# Tuning a helical minibinder against the acidic loops of a DUF6881 protein

How does a helix grip a surface made of loops and crowded with carboxylates? This site on a DUF6881 domain-containing protein from Streptomycetaceae mixes acidic residues with an arginine, aromatic rings and small hydrophobic patches. A binder has to make up for the water it strips from those charged groups while fitting an irregular shape.

Target sequence: MEHWKVEWFHESETDPTLIYSEIGEDGYEVRKVHQYRDGRLLRSDEWHESREIGLSEVPVGTIEEVARQPEFAAIRVQLAEFEHFWTTATWPSP

Starting minibinder, 93 residues: SIARLWALKLEVHSIGRQIRLNAQVAAKNPGTPIGREGAEAVAALAPQFERAHAEAIRELERLERAGEDPPDTALLRDKLQTLLELFEAIQRQ

Predicted complex (target, then binder):
């Protein structure tokens, strides 16, 4: 398992500005947290998805590929940091 | 309902993920008991995927005919198609 912190630089009020991801050895997302501009935190896993947040149906690639895009900054983080955001977040509305 | 369609999509995604993981085990362990167990799991899960996907498509089509929740149904059609394509790619191996 790897854990990523991805900052997304944009002006949208409805897209997340921070994405924490738990990535399996096969490159697929296992758990995800969005933080929005207003500070709201949503989480998603295999069983909880909405239009706002969900796990990718395809592998997400490498953190280096993400970090090369100018609108993103991406670093690996420890499980403890991911778990803090995960436990603080709420499930998406149905 | 749209809530039922989201639940069906999650089921399809979960079964597809199980198939993918077992197919990887089979591919990485050819000629071994662990590899054979992976292949057997794929064979057992494939009809479950097909049934769940067909059920999800049936519910999707019902909602589309009723004009319910067009943004969600458009998104879910794309997601269900992606899941089907991944499943079909594994089955061709």

All structures and binding effects described here were computed, and none was measured in a lab.

## 1. Leu83Phe

Leu83Phe, in binder helix 3, gave a large predicted loss. Leucine had rested against target Glu57, whereas the phenylalanine variant could not be placed reliably on the target. The rigid ring may have been too bulky for that spot, and the starting sequence remained the working design.

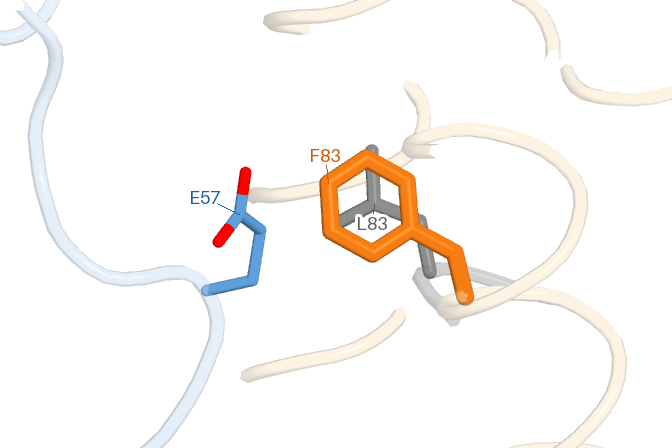
Leu83Phe near target Glu57, with the old side chain in gray, the new one in orange and the target in blue. These views use one predicted model apiece and draw its polar contacts as dashes; the text follows the consensus of the predictions, so the two can differ.

## 2. Lys9Asn

Lys9Asn, in helix 1, was predicted to impair binding and was dropped. Lysine had formed salt bridges with target Glu49 and Glu57. With asparagine, the binder adopted a different pose in which the new residue only grazed target Ala73. A short, neutral amide probably could not hold the two carboxylates.

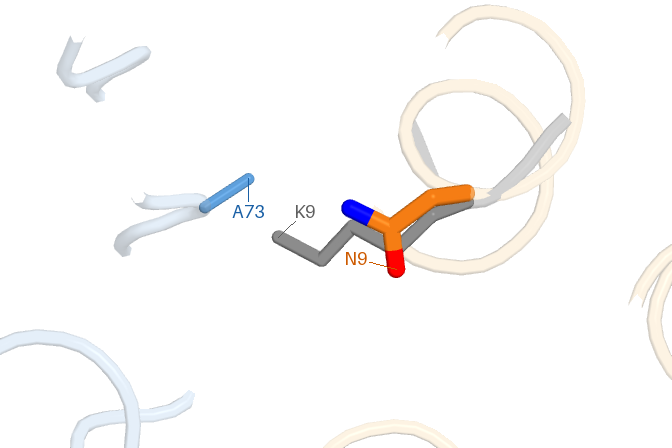
Lys9Asn near target Ala73, with the old binder overlaid on the new pose.

## 3. Leu83Tyr

Leu83Tyr underperformed badly in silico, so leucine stayed. Its packing against target Glu57 gave way to a complex with no dependable arrangement. Since tyrosine and phenylalanine fared alike, the aromatic ring was a likelier culprit than the hydroxyl.

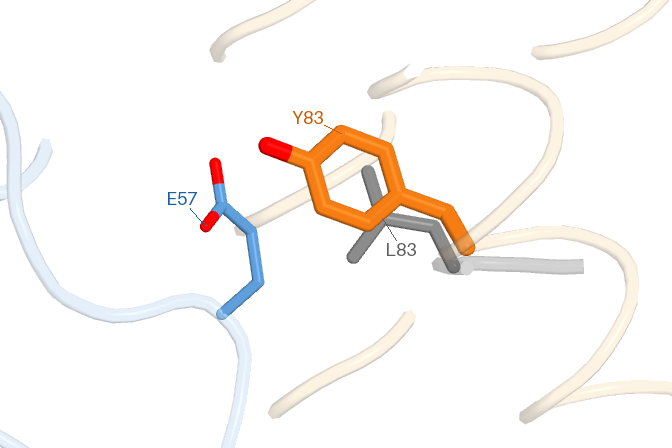
Leu83Tyr beside target Glu57.

## 4. Lys9Tyr and Arg20Ile

With Lys9Tyr and Arg20Ile together in helix 1, predicted affinity fell sharply, and neither was kept. Binder Lys9 had paired with target Glu49 and Glu57, while binder Arg20 had paired with target Asp26 and leaned on Tyr28. No convincing binding mode emerged. Removing two positive charges facing acidic loops was a plausible cause, though this variant could not apportion the blame.

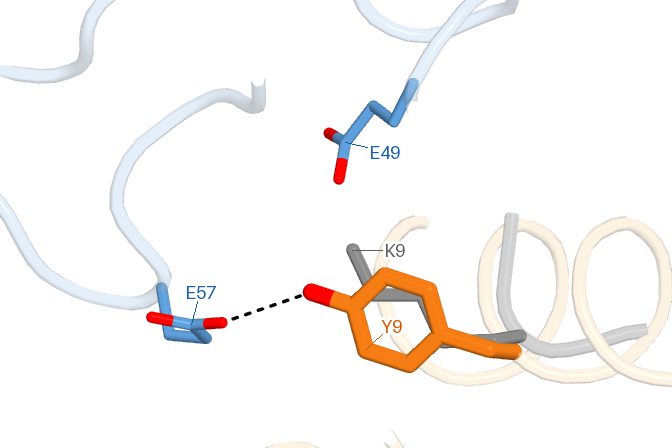
Lys9Tyr with target Glu49 and Glu57.

## 5. Ala43Glu

Ala43Glu, in helix 2, was predicted to improve binding and entered the working design. Neither alanine nor glutamate touched the target consistently, so the contacts did not explain the gain.

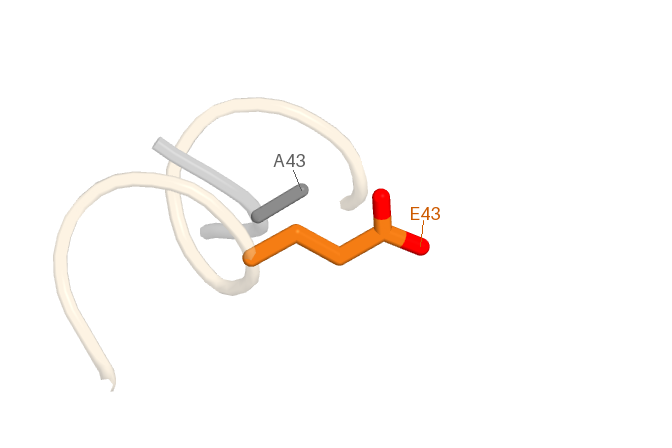
Ala43Glu, with no target residue near enough to draw.

## 6. Lys9Tyr

Lys9Tyr alone produced a large predicted loss and was discarded. In place of the lysine's salt bridges to target Glu49 and Glu57, there was no trustworthy pose at all, even with binder Arg20 intact. Together with the asparagine result, this suggested that the position needed its positive charge, with tyrosine's bulk perhaps adding a further penalty.

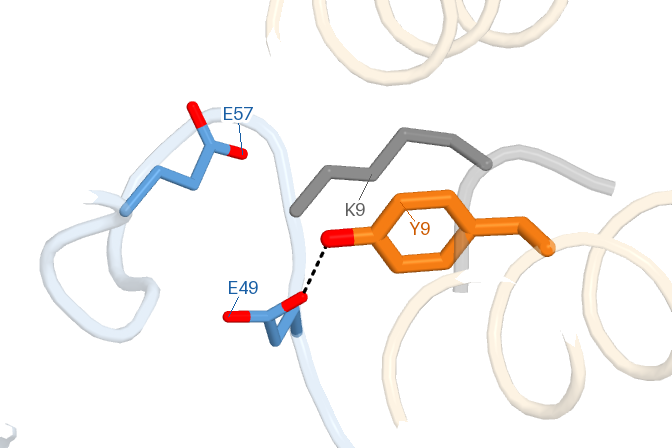
Lys9Tyr alongside target Glu49 and Glu57.

## 7. Asp72Glu

The helix 3 substitution Asp72Glu underperformed the working design in silico and was not retained. Aspartate had sat against target Arg51 in a salt bridge, but glutamate only brushed Ser50 and Arg51. Helix 1 also traded contacts, gaining some with target Glu46 and Tyr28 and losing others with Arg51, Glu49 and Leu55. The charge was unchanged, so the extra methylene probably spoiled the geometry of the ion pair.

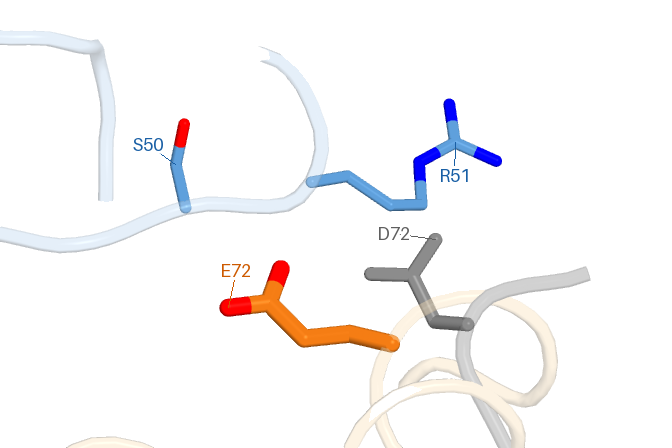
Asp72Glu with target Ser50 and Arg51.

## 8. Leu10Phe

Predicted affinity fell steeply with Leu10Phe in helix 1, and leucine was kept. In the working design, leucine lay against target Trp47, while phenylalanine reached both Trp47 and Glu49. Binder Ser14 also gained contact with target Trp47, and binder Arg17 a salt bridge to target Asp26.

However, binder Trp6, Lys9 and His13 lost their packing against target Arg51, Glu49 and Leu55, respectively. The larger ring may have made its own contacts at the expense of how the whole helix sat.

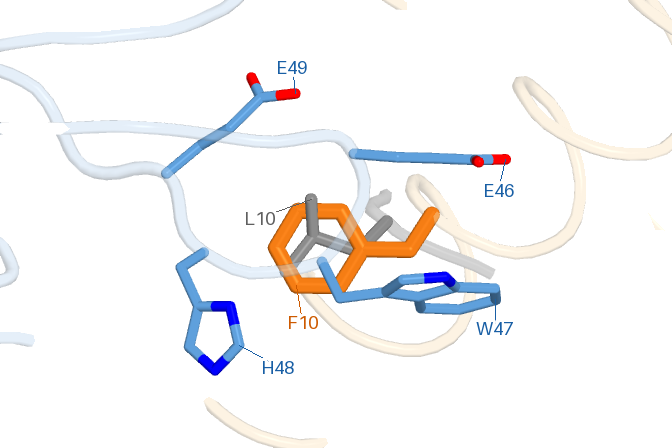
Leu10Phe among target Glu46, Trp47, His48 and Glu49.

## 9. Leu10Lys and Lys79Arg

Combining Leu10Lys in helix 1 with Lys79Arg in helix 3 was predicted to impair binding severely, and both were rejected. Leucine had touched target Trp47, and binder Lys79 had bridged target Glu49 and Glu57. The variant had no reliable docked structure. Either a charge in a hydrophobic contact or a broader guanidinium between the glutamates could have been responsible. Extra positive charge was evidently no guarantee against this acidic site.

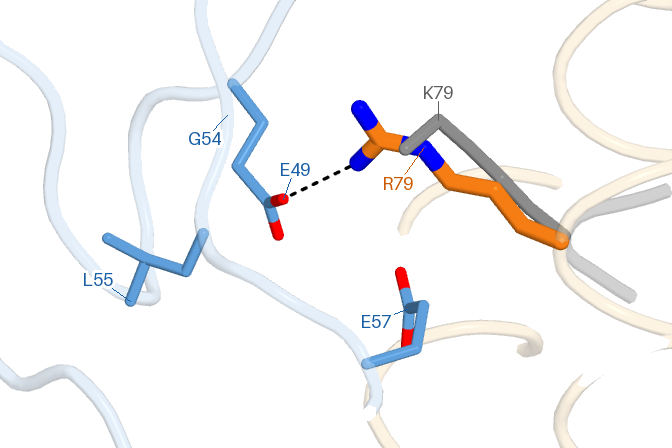
Lys79Arg with target Glu49, Gly54, Leu55 and Glu57.

## 10. Ser14Arg and Lys79Asn

Ser14Arg with Lys79Asn brought a large predicted loss, leaving the working design unchanged. The helix 1 serine had hydrogen-bonded to target Glu46, but arginine found no lasting partner. Asparagine at binder position 79 touched target Val58 instead of bridging Glu49 and Glu57. The pose shifted, and binder Lys9 stopped packing against target Glu49. Both substitutions removed polar interactions, so either could have contributed.

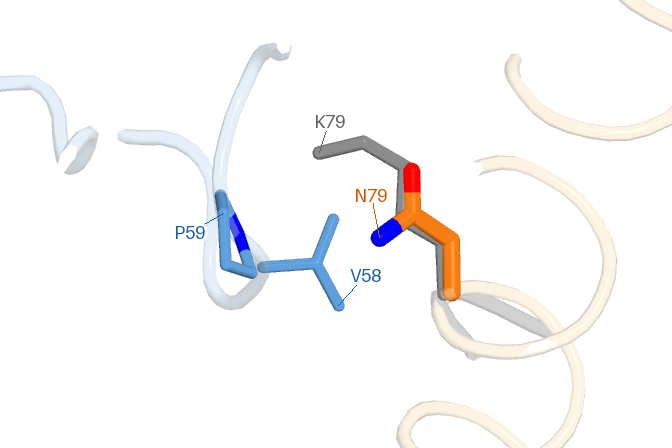
Lys79Asn near target Val58 and Pro59, with the old binder overlaid on the new pose.

## 11. Trp6Ala and Asp72Ser

The variant carrying Trp6Ala and Asp72Ser underperformed by a wide margin in silico and was set aside. The helix 1 tryptophan had covered target Glu49, Ser50 and Arg51, and the helix 3 aspartate had paired with that same arginine. With both shortened, the binder's placement became uncertain. That loop had probably lost support from two helices at once, though the separate effects were unknown.

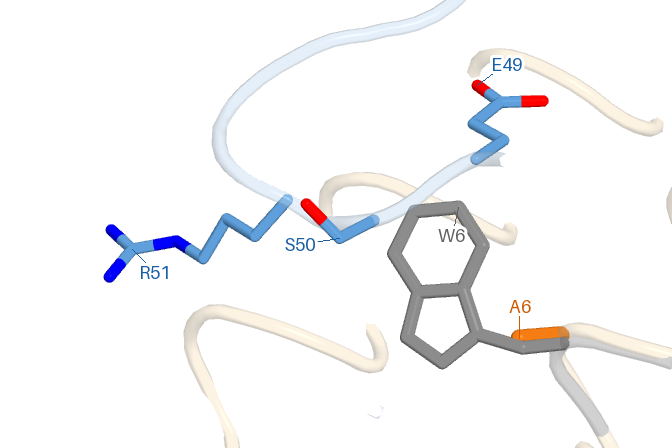
Trp6Ala with target Glu49, Ser50 and Arg51, the variant overlaid on the earlier design's pose.

## 12. Arg62Ala and Pro71Asp

Arg62Ala and Pro71Asp together outperformed the working design in silico, and both were carried forward alongside Ala43Glu. Binder position 62, in helix 2, had no persistent target contact before or after. In helix 3, proline had only skimmed target Arg51, whereas aspartate settled against it.

A second carboxylate near that arginine was chemically sensible, although no new salt bridge was modelled. Neither substitution was tried alone, so the predicted gain belonged to the pair.

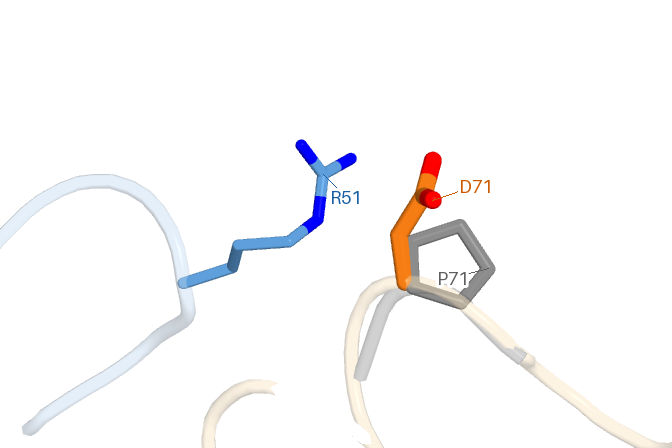
Pro71Asp beside target Arg51.

## 13. Ser14Asn

Ser14Asn was predicted to impair binding greatly and was not adopted. Serine had hydrogen-bonded to target Glu46 and nestled against Trp47, and asparagine held neither contact. Binder Arg17 picked up a salt bridge to target Glu46, but binder His13 left target Leu55 and binder Lys79 lost its bridge to target Glu49. Polarity alone seemed insufficient where a small hydroxyl had fitted.

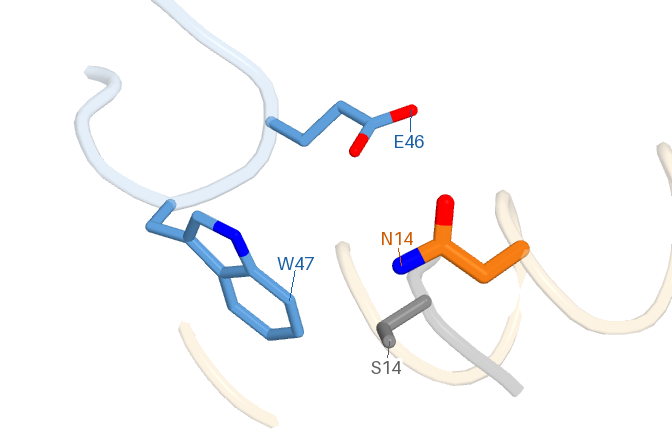
Ser14Asn with target Glu46 and Trp47.

## 14. Lys79Asn

On its own, Lys79Asn made predicted affinity fall sharply, so lysine stayed. Without its salt bridges to target Glu49 and Glu57, no credible complex was obtained. Asparagine presumably lacked both the reach and the charge. This substitution could have been enough to sink variant 10, although that did not clear Ser14Arg.

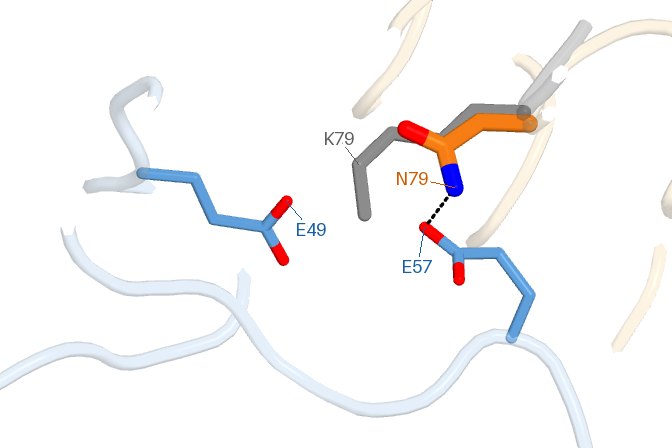
Lys79Asn with target Glu49 and Glu57.

## 15. Ser14Pro

Ser14Pro resulted in a large predicted loss and was abandoned. Serine's hydrogen bond to target Glu46 dwindled to a glancing touch. Binder Arg20 gained contact with target Pro59, while binder Lys9 and Asp72 lost packing against target Glu49 and Arg51, respectively. Proline may have distorted helix 1, but the loss of that hydrogen bond was common to every replacement for this serine.

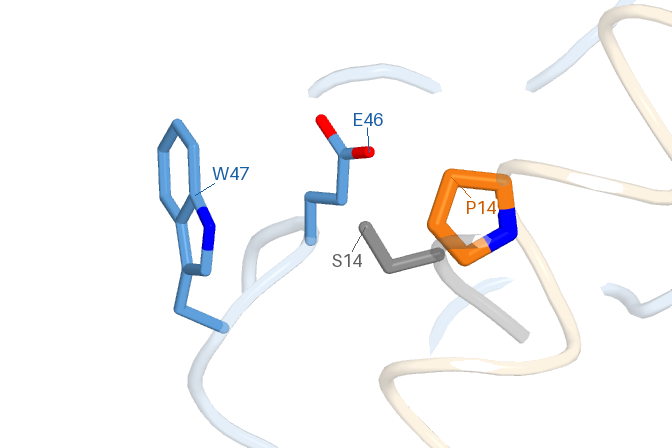
Ser14Pro near target Glu46 and Trp47.

## 16. His13Lys

With His13Lys in helix 1, predicted affinity rose, and the substitution joined the working design. Histidine had lain against target Leu55 and Glu57. Lysine contacted target Tyr28 and Glu57 and hydrogen-bonded to the backbone of Ser56, suggesting that its flexible chain carried an amine to a carbonyl that histidine had not engaged.

Binder Arg20 gained a hydrogen bond to the target Asp26 backbone and contact with Pro59, and binder Leu86 met target Val58. In exchange, binder Trp6 and Lys9 lost packing against target Arg51 and Glu49, respectively. Binder Ser14 also lost its hydrogen bond to target Glu46, so serine's small size may have mattered more than that bond.

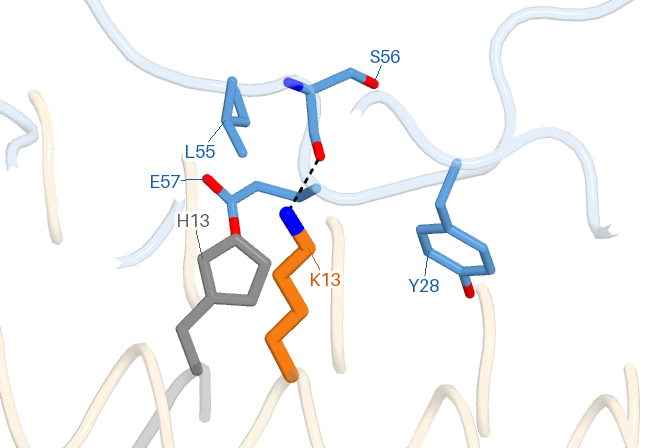
His13Lys among target Tyr28, Leu55, Ser56 and Glu57.

## The resulting design and what the target wants

The best design combined Ala43Glu, Arg62Ala, Pro71Asp and His13Lys. It far outperformed the starting binder in silico, and its interface was modelled with confidence.

Final sequence: SIARLWALKLEVKSIGRQIRLNAQVAAKNPGTPIGREGAEAVEALAPQFERAHAEAIRELEALERAGEDPDDTALLRDKLQTLLELFEAIQRQ

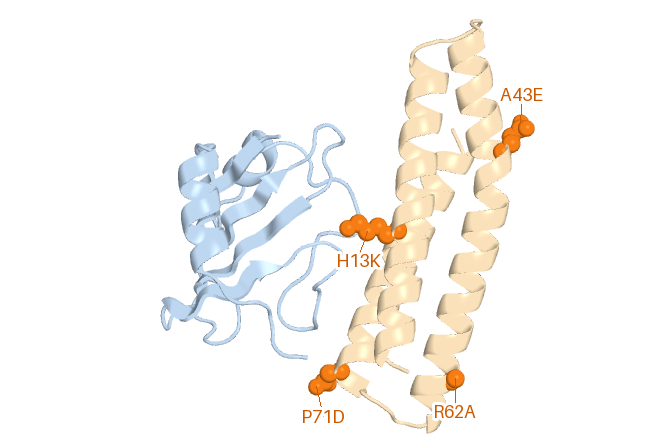
The whole final complex, with the target in pale blue, the binder in pale orange and the changed side chains as orange spheres.

The predictions favored long, positive side chains placed precisely along the acidic loops: binder Lys9 at target Glu49 and Glu57, binder Lys79 at target Glu57, and binder Lys13 at the target Ser56 backbone. Binder Arg17 and Arg20 covered target Asp26 and Tyr28, though neither was tested alone. Around target Arg51 the preference reversed, favoring a short acid at binder position 72 and possibly at 71.

Packing came from binder Trp6 and the leucines at positions 10, 75, 83 and 86, while serine beat every alternative tried at 14. The predictions argued against neutral replacements for binder Lys9 or Lys79, aromatic rings at 10 or 83, a longer acid at 72, and larger residues or proline at 14.